Scientist: The target is the ribosome maturation factor RimP from Lawsonella, possibly only one domain of it. Its sequence is: MGILETITQSKEGRMPPSSSDEATGLSTEDSVADIVAPVLSEHQAELIDVAFRREDGQRIIEICVDDDSECGPSLDTIVALSEILSQVLDAHDKGSAPYLLQVTSPGLDRPLTRVRQWLRNRGRLVTIDTTDGESLRGRIGPVRDNAVVILTVPTMKKGQRINPKRLTVHTVPFTSIALAMIEFEFSEPSDVDWEIVMDDDKLAAFVHQEGK

Scientist: The binder is an antibody Fv, with a heavy and a light variable domain. The starting design is: VH: QVQLTESGPGLVAPSQSLSITCTVSGFSLTSYVVHWVRQPPGKGLEWLVVIFSRGQGNYNSALKSRLSISKDNSKSQVFLKMNSLQTDDTAMYYCARGQKDPYWGQGTTLTVSS VL: DIELTQSPATLSVTPGDSVSLSCRASQSVSTKLHWYQQKSHESPRLLIKYATTLESGIPSRFSGSGSGTDFTLSINSVETEDFGMYFCQQHDEYPFTFGGGTKLEIK

A model of the two together, with the target as the first chain:
């Protein structure tokens, strides 16, 4: 039996094909992608996205990469790939406008659509919209039997502590998920919800007690 | 009690934009998704878009280039915008809540005519 | 996109007759299928949820059956208020889609 490959998400149509342009160095996101994707593959990495940005008037080429490691690319890996890609892009630069290269790993702004993303983000807050149109918010627990365990968290004011009796456990089948987005947190989690969800024994004890 | 109410301009000229509002009561837009569905006169129903609890939209691909959805959670309102209207956009427009316990508005008529 | 094919397109009956309306999906939608009734100038009225669950307030003469790709709405002893359009709708995956409808009309 295979592992879940994807969370069922909304289906989007194809964008119209753009006209084909001759690659002239680093002028388009597609031309950069064509240059860097093979190099990343040679280094056991995957190209996720190429984006052109401007910051303080400076042209930025942002290259988002991933790998199959359990925690995603390490900082050392990102630094190494950045050096490799810098050299490769310099070799293909034909005197275009100057730029800065940024190499990043996937951020929190991407939906959770793969099992590895759920595994990597245990303990983070997530908002899940189900295919039935309900929404829940909670901390990511373990992945079990084509589902993810979510400990539902009420919205709290800063400094307010969570009453454990207001927490509920949900087992959410991946097939029931229409969209799942990580919620950014400014403060490190330290409340009882984090402690329960990160500890299999505490989570199991909590589930047994709630099932009464 | 759960209610959804659509409001819009009624009559719009071709090439202009549609803006219609779904005002909801009896539930929170942070806990439920809202859909838009339309029905041309004498024809079937066509799903247009859903807005998710965090405000992301998922659009019918045939209309994606012309549709925009947003909401204001504090006002309990969902906003649908459609650009570059054509006469075949003439329809009844409905907003509806999720699928587990669906509720529909009464609909608002849009006529696109010169 | 999942296509829902309803048959027949039109069904002419006399009050008191029992009828069955068919909805066939181009791929499995498991039980994620709703049945709606729609009368002229009205919004759709939910009859059956999740293929088989009768909505509160709907007469027991309505029933739904099926799963996967083949679904049936049954009306035991049609009454005069039952004439109108009937649509199926899948909610298994986006884009959600509706059948073309079956018109139930008086013979």
């Amino acid at each position: 039996m295979g592992i879940l490959e994807t969370i069922t998400q909304s289906k989007e149509g194809r964008m119209p094909p753009s006209s084909s342009d001759e690659a002239t160095g680093l002028s388009t996101e597609d031309s950069v992608a064509d240059i860097v994707a093979p190099v990343l593959s040679e280094h056991q990495a995957e190209l996720i996205d190429v984006a052109f940005r401007r910051e303080d008037g400076q042209r930025i080429i942002e290259i988002c990469v991933d790998d199959d490691s359990e925690c995603g690319p390490s900082l050392d890996t990102i630094v190494a790939l950045s050096e490799i890609l810098s050299q490769v892009l310099d070799a293909h630069d034909k005197g275009s406008a100057p730029y800065l290269l940024q190499v990043t790993s996937p951020g929190l702004d991407r939906p959770l659509t793969r099992v590895r993303q759920w595994l990597r983000n245990r303990g983070r807050l997530v908002t899940i919209d189900t295919t039935d149109g309900e929404s829940l918010r909670g901390r990511i627990g373990p992945v079990r039997d084509n589902a993810v365990v979510i400990l539902t968290v009420p919205t709290m004011k800063k400094g307010q502590r969570i009453n454990p009796k207001r927490l509920t456990v949900h087992t959410v089948p991946f097939t029931s998920i229409a969209l799942a987005m990580i919620e950014f947190e400014f403060s490190e989690p330290s409340d009882v919800d984090w402690e329960i969800v990160m500890d299999d024994d505490k989570l199991a004890a909590f589930v047994h007690q709630e099932g009464k | 009690q759960v209610q959804l109410t659509e409001s819009g301009p009624g009559l719009v000229a071709p090439s202009q934009s549609l803006s219609i509002t779904c005002t909801v009561s009896g539930f929170s837009l942070t806990s439920y998704v809202v859909h838009w569905v339309r029905q041309p006169p004498g024809k079937g129903l066509e799903w247009l878009v859903v807005i998710f609890s965090r405000g992301q939209g998922n659009y019918n691909s045939a209309l994606k280039s012309r549709l925009s959805i947003s909401k204001d959670n504090s006002k309990s309102q969902v906003f649908l915008k459609m650009n570059s209207l054509q006469t075949d956009d003439t329809a009844m427009y409905y907003c509806a809540r999720g699928q587990k316990d669906p509720y529909w508005g009464q609909g608002t008529t849009l006529t696109v005519s010169s | 996109d999942i296509e829902l094919t309803q048959s027949p397109a039109t069904l002419s009956v006399t009050p008191g007759d029992s009828v069955s309306l068919s909805c066939r999906a181009s791929q499995s939608v498991s039980t994620k299928l709703h049945w709606y009734q729609q009368k002229s100038h009205e919004s759709p009225r939910l009859l059956i949820k999740y293929a088989t669950t009768l909505e509160s307030g709907i007469p027991s003469r309505f029933s739904g059956s099926g799963s996967g790709t083949d679904f049936t709405l049954s009306i035991n002893s049609v009454e005069t208020e039952d004439f109108g359009m009937y649509f199926c709708q899948q909610h298994d995956e986006y884009p959600f889609t509706f059948g073309g409808g079956t018109k139930l009309e008086i013979k």

Colleague: Residues are counted straight along each chain, not by an antibody scheme. Everything we say about structure or binding here comes from computed models; none of it has been measured.

Scientist: What does the site look like?

Colleague: It is made of target strands, Thr127 to Thr130, Gly133 to Ser135 and Ala178 to Met181, plus a loop at Thr131 and Asp132. Asp129, Asp132 and Glu134 make it acidic, while Ala178, Leu179 and Met181 add a greasy patch. In the starting model, heavy Phe52 covers that patch and heavy Lys100 forms a salt bridge with Glu134. The starting design is the first parent, meaning the best design so far.

Scientist: The first mutant carries light Tyr50Leu and light Tyr94Gln. Tyr50 hydrogen-bonds to the target's Asp132 and rests on it; Tyr94 lies against Ala178. Rate the pair: helps, hurts, or neutral?

Colleague: Hurts, by prediction, and by a large margin, so the parent stays. The model gives no trustworthy placement for either new side chain. Leucine can't hydrogen-bond through its side chain, and glutamine gives up an aromatic ring, but the double mutant can't show which loss matters.

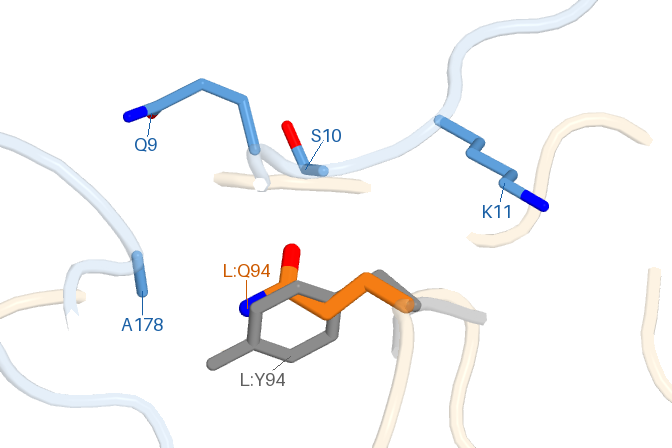
Light Tyr94Gln laid onto the parent's pose, with the old side chain gray, the new one orange, and the target's Gln9, Ser10, Lys11 and Ala178 blue. The close-ups each come from a single predicted structure, whose polar contacts are dashed; the text goes by what most predictions agree on, which may be fewer bonds.

Scientist: Next is light Phe96His, at a spot where the phenylalanine only grazes the target's Thr131. Good or bad for binding?

Colleague: Neither good nor bad, as modelled; the parent is kept. His96 grazes Thr131 just as lightly. With so little contact to begin with, there is probably not much to lose.

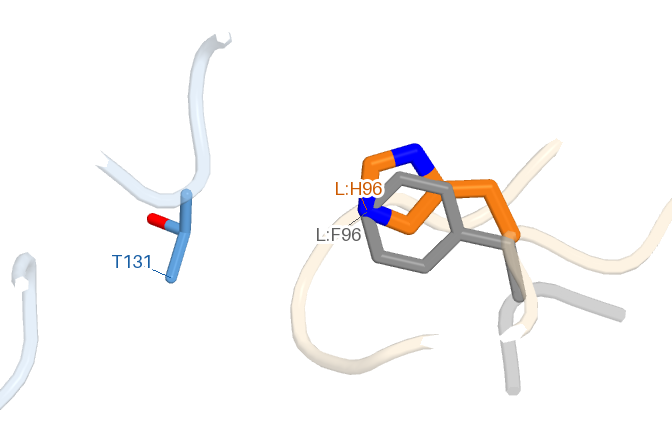
Light Phe96His beside the target's Thr131.

Scientist: Now heavy Arg54His together with light Phe96Val. Arg54 lies along the target's Thr127, and its side chain hydrogen-bonds to the backbone of Met181 and Ile182. Is binding better after these two, or not?

Colleague: Not better; the prediction is unchanged, and the parent stands. His54 now rests on Met181 without the arginine's hydrogen bonds, and Val96 has no lasting contact. Those arginine bonds may contribute little, though a double mutant could also hide two opposing effects.

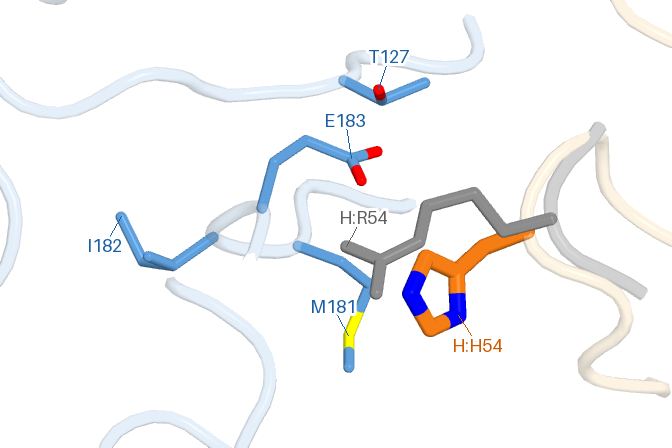
Heavy Arg54His near the target's Thr127, Met181, Ile182 and Glu183.

Scientist: Back to light position 50, this time alone: Tyr50Arg. The tyrosine holds Asp132, and arginine brings a positive charge to that acid. May I ask you to tell me whether the mutant binds the target less or more avidly than the parent?

Colleague: Less avidly, is the prediction, and by a lot. The parent remains. No reliable position emerges for Arg50, so the contacts don't explain the drop. Opposite charge alone evidently doesn't guarantee a fit here.

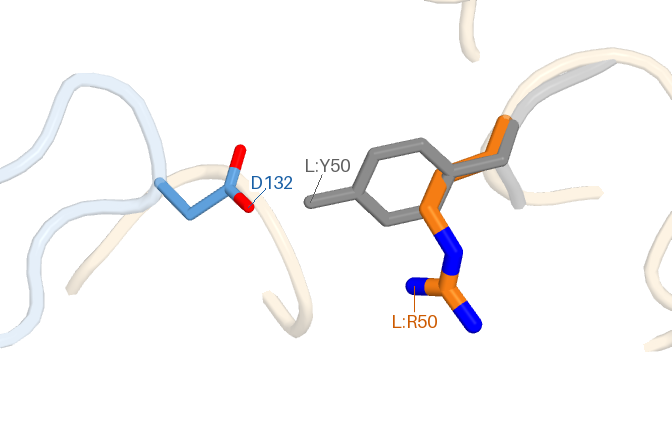
Light Tyr50Arg laid onto the parent's pose, near the target's Asp132.

Scientist: Then heavy Ser53Thr. Ser53 hydrogen-bonds to the target's Asp129 through both backbone and side chain, and its side chain also reaches Ser135. Tell me what the mutation does to affinity for the target.

Colleague: It leaves the predicted affinity unchanged, so the parent carries on. Thr53 keeps both kinds of hydrogen bond to Asp129 and leans on it, but loses Ser135. Elsewhere, light Phe96 settles on Thr131, while heavy Ser31, Tyr32 and Val33 lose contacts with Ser135, Glu134 and Gly133. Threonine is serine plus a methyl group, which probably explains why the Asp129 contacts survive.

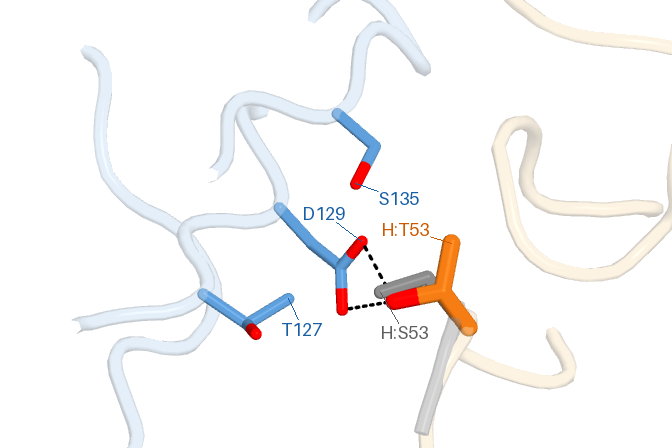
Heavy Ser53Thr with the target's Thr127, Asp129 and Ser135.

Scientist: The next mutant pairs heavy Ser53Ile with light Tyr50Asn. So Ser53's polar side chain goes, and so does the tyrosine that touches Asp132. Would that likely compromise the hold of the binder on the target?

Colleague: Unlikely; the predicted hold stays about the same, and the parent is retained. The binder shifts in the model. Ile53 rests on Thr127 and keeps only its backbone hydrogen bond to Asp129, while Asn50 finds nothing steady. Light Lys32 now forms a salt bridge with Asp132, and light Tyr94 moves onto Thr131, but heavy Ser31, Tyr32 and Val33 give up contacts. The new salt bridge may offset some of the losses.

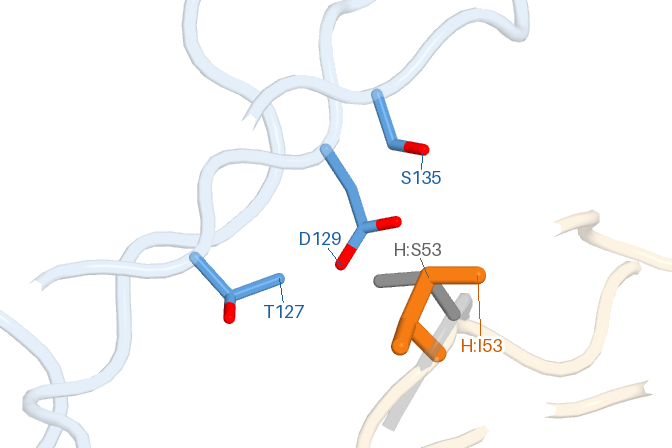
Heavy Ser53Ile with the target's Thr127, Asp129 and Ser135.

Scientist: Heavy Val33Pro, then. Val33 sits against the target's Asp129 and Gly133, and its backbone pairs with that of Gly133. Does the mutation help, hurt, or do neither?

Colleague: It hurts, and the predicted loss is large. The parent is untouched. The model can't place Pro33 with any confidence. Proline has a rigid ring and no backbone N–H, so it likely disturbs the pairing with Gly133.

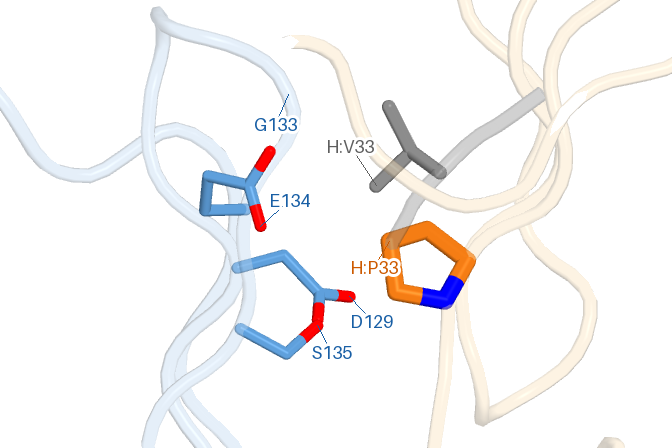
Heavy Val33Pro near the target's Asp129, Gly133, Glu134 and Ser135.

Scientist: What about heavy Asn58His? The asparagine has no lasting contact with the target. Good or bad for binding?

Colleague: Bad, according to the model, though not drastically so; the parent holds its place. His58 has no dependable position either. With no clear contact before or after, the cause stays open.

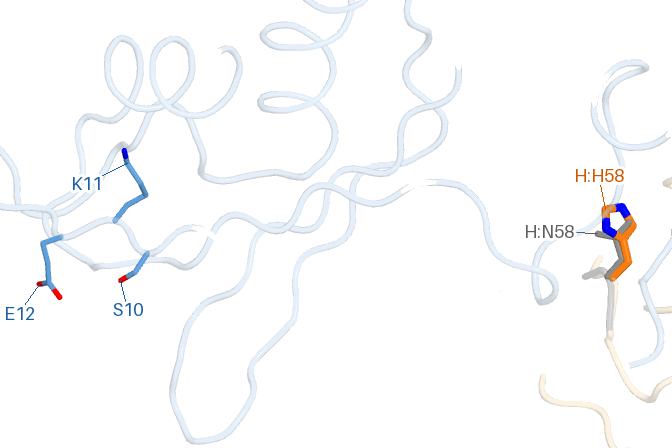
Heavy Asn58His near the target's Ser10, Lys11 and Glu12.

Scientist: Now heavy Ser53Thr returns, joined by heavy Arg54Gln. In the parent, Ser53 bonds to Asp129 and Ser135, while Arg54 lies on Thr127 and reaches the backbone of Met181 and Ile182. Is binding better after the pair, or not?

Colleague: Better, yes, by prediction, and this mutant becomes the new parent. Thr53 keeps its bonds to Asp129 and rests on both Asp129 and Ser135. The Gln54 side chain hydrogen-bonds to Asp129 and to the backbone of Thr127, and lies against Thr127 and Met181. Since Ser53Thr alone is neutral, the gain probably needs Gln54, either by itself or together with Thr53. An uncharged side chain that can still hydrogen-bond seems to suit this spot.

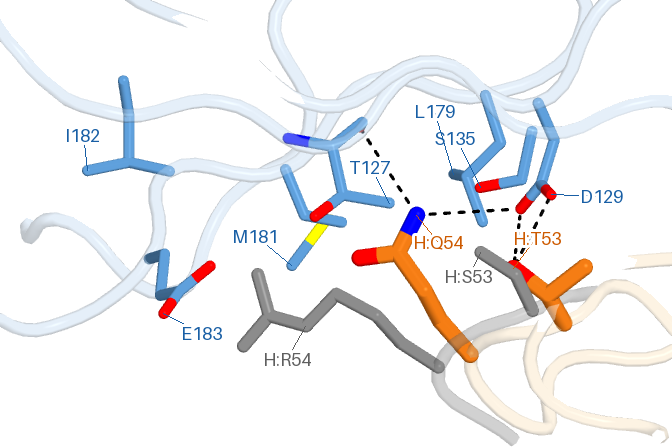
Heavy Arg54Gln and Ser53Thr with the target's Thr127, Asp129, Ser135, Leu179, Met181, Ile182 and Glu183.

Scientist: On that parent, heavy Gly98Leu. The glycine only brushes the target's Asp132 and Gly133. Does the mutant bind less or more avidly than the parent?

Colleague: More avidly, the model predicts, so Leu98 is carried forward. Oddly, Leu98 itself has no steady contact with the target. Its neighbor Gln99 swaps a backbone pairing with Asp132 for a side-chain hydrogen bond to the backbone of Thr131, and also rests on Gly133. On the debit side, light Tyr50 no longer rests on Asp132, though it keeps its hydrogen bond, and heavy Asp101 comes near Glu134, a like charge. The benefit may be indirect, through the loop's shape, but the contacts don't prove it.

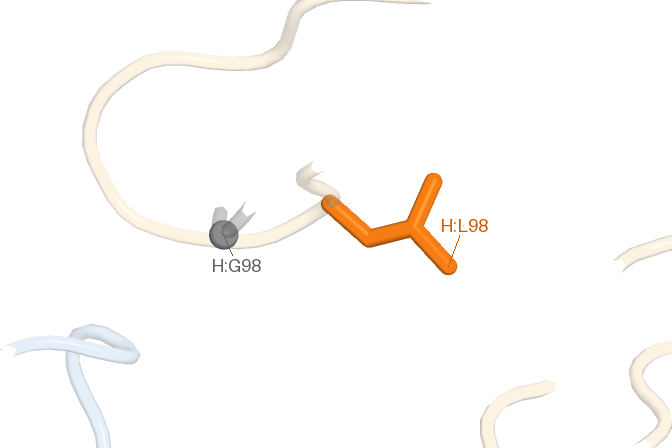
Heavy Gly98Leu, with the old binder laid onto the new pose and no target residue close enough to be drawn.

Scientist: Asp101 near Glu134 looks awkward. The next mutant has heavy Asp101Ser, which removes that charge, and light Tyr50Asp, which replaces the tyrosine bonded to Asp132. What does this do to affinity for the target?

Colleague: It leaves the predicted affinity about where it was, and the parent stays. Ser101 just skims Glu134, Asp50 has no steady contact, and heavy Lys100 loses its salt bridge with Glu134. Relief from one charge clash may be cancelled by the lost contacts, but the pair can't be separated.

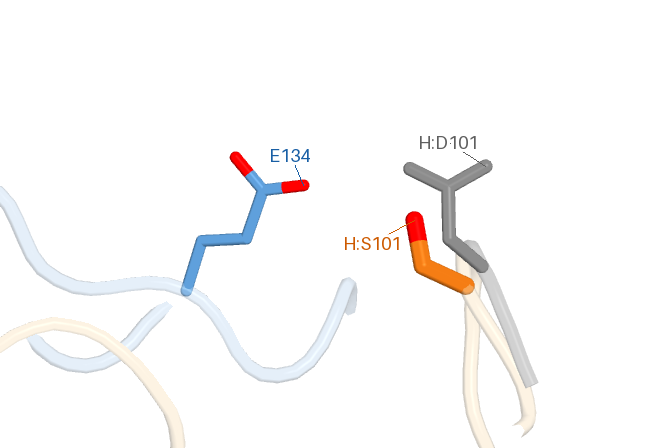
Heavy Asp101Ser beside the target's Glu134.

Scientist: Heavy Thr53Tyr next. Thr53 hydrogen-bonds to Asp129 and Ser135 and rests on both. Would the mutation likely compromise the hold of the binder on the target?

Colleague: Yes, likely compromising it, and severely, by prediction. The parent is unchanged. Tyr53 gets no believable placement. Tyrosine is far larger than threonine, so crowding is a reasonable guess.

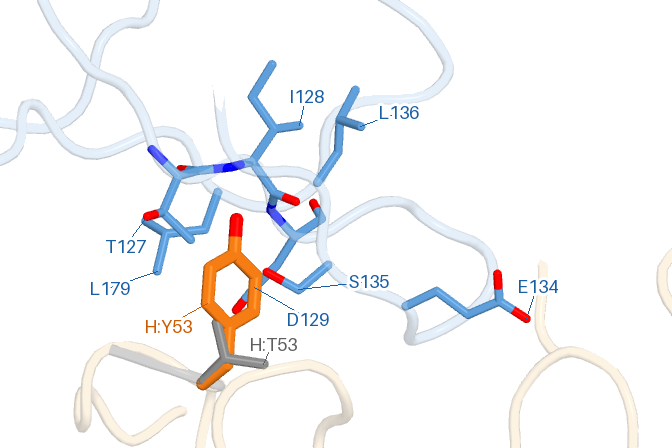
Heavy Thr53Tyr laid onto the parent's pose, near the target's Thr127, Ile128, Asp129, Glu134, Ser135, Leu136 and Leu179.

Scientist: Then heavy Lys100Arg, which keeps the positive charge. Lys100 makes a salt bridge with Glu134, rests on Asp132 and pairs with it through the backbone. Helps, hurts, or neutral?

Colleague: Hurts, in the model's estimate, so lysine stays in the parent. Yet Arg100 keeps all of those contacts and even rests on Glu134 as well. The listed contacts don't account for the loss; keeping the charge is simply not enough.

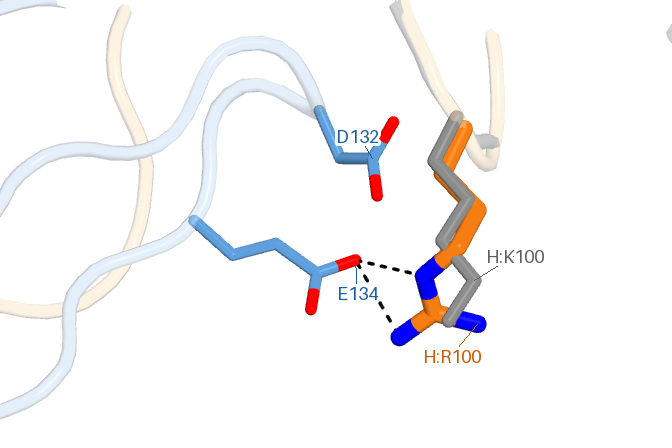
Heavy Lys100Arg with the target's Asp132 and Glu134.

Scientist: And heavy Val33Gln? Val33 still sits against Asp129 and Gly133 and pairs with Gly133 through the backbone. Good or bad for binding?

Colleague: Good, by prediction, and it becomes the parent. Gln33 keeps the backbone pairing and still rests on Gly133, while its side chain adds hydrogen bonds to Asp129 and to the backbone of Thr130. Nearby, the backbone of heavy Thr30 bonds to Ser135, and Gln54 bonds to Asp129 and rests on Leu179. A polar side chain probably suits this polar stretch better than valine does.

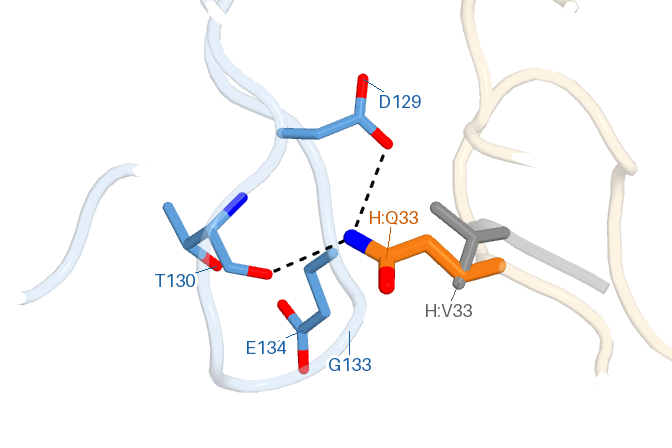
Heavy Val33Gln with the target's Asp129, Thr130, Gly133 and Glu134.

Scientist: Which design comes out best overall?

Colleague: This Gln33 mutant, which carries heavy Val33Gln, Ser53Thr, Arg54Gln and Gly98Leu. It is predicted to bind far better than the starting design, though the modelled interface is only moderately confident. Its sequence is: VH: QVQLTESGPGLVAPSQSLSITCTVSGFSLTSYQVHWVRQPPGKGLEWLVVIFTQGQGNYNSALKSRLSISKDNSKSQVFLKMNSLQTDDTAMYYCARLQKDPYWGQGTTLTVSS VL: DIELTQSPATLSVTPGDSVSLSCRASQSVSTKLHWYQQKSHESPRLLIKYATTLESGIPSRFSGSGSGTDFTLSINSVETEDFGMYFCQQHDEYPFTFGGGTKLEIK

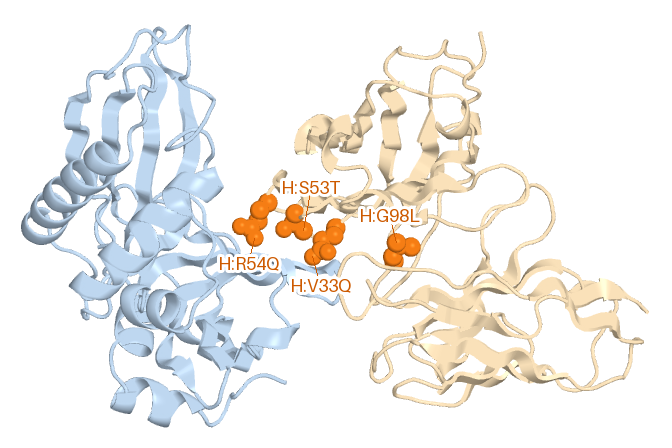
The whole final complex, target pale blue and binder pale orange, with the side chains that differ from the start shown as orange spheres.

Scientist: So what does this target want from a binder?

Colleague: The predictions favor a heavy chain that does most of the work. At position 33 they favor a polar side chain such as glutamine, on a backbone free to pair with Gly133; avoid proline. At 53 they favor something small that bonds to Asp129. Threonine fits, isoleucine is tolerated in a double mutant, and tyrosine is strongly disfavored. At 54, glutamine looks better than arginine, though it is only tested alongside Thr53.

Scientist: And the third heavy loop?

Colleague: Keep Lys100 facing Glu134, since even arginine is predicted to be worse. Leucine at 98 is favored over glycine, for reasons the contacts leave unclear. Phe52 covers Ala178 and Leu179 throughout, but no mutation tests it. Leave Asn58 alone rather than making it histidine.

Scientist: What about the light chain?

Colleague: It seems to play a supporting role. At 50, avoid arginine; leucine also fares badly, but only alongside Tyr94Gln. Asparagine and aspartate are tolerated in double mutants, so the tyrosine's contact with Asp132 may not be essential. Position 96 appears forgiving. The broad lesson is to meet the acidic strands with well-placed polar groups and one lysine, and not to expect added bulk or positive charge to help by itself.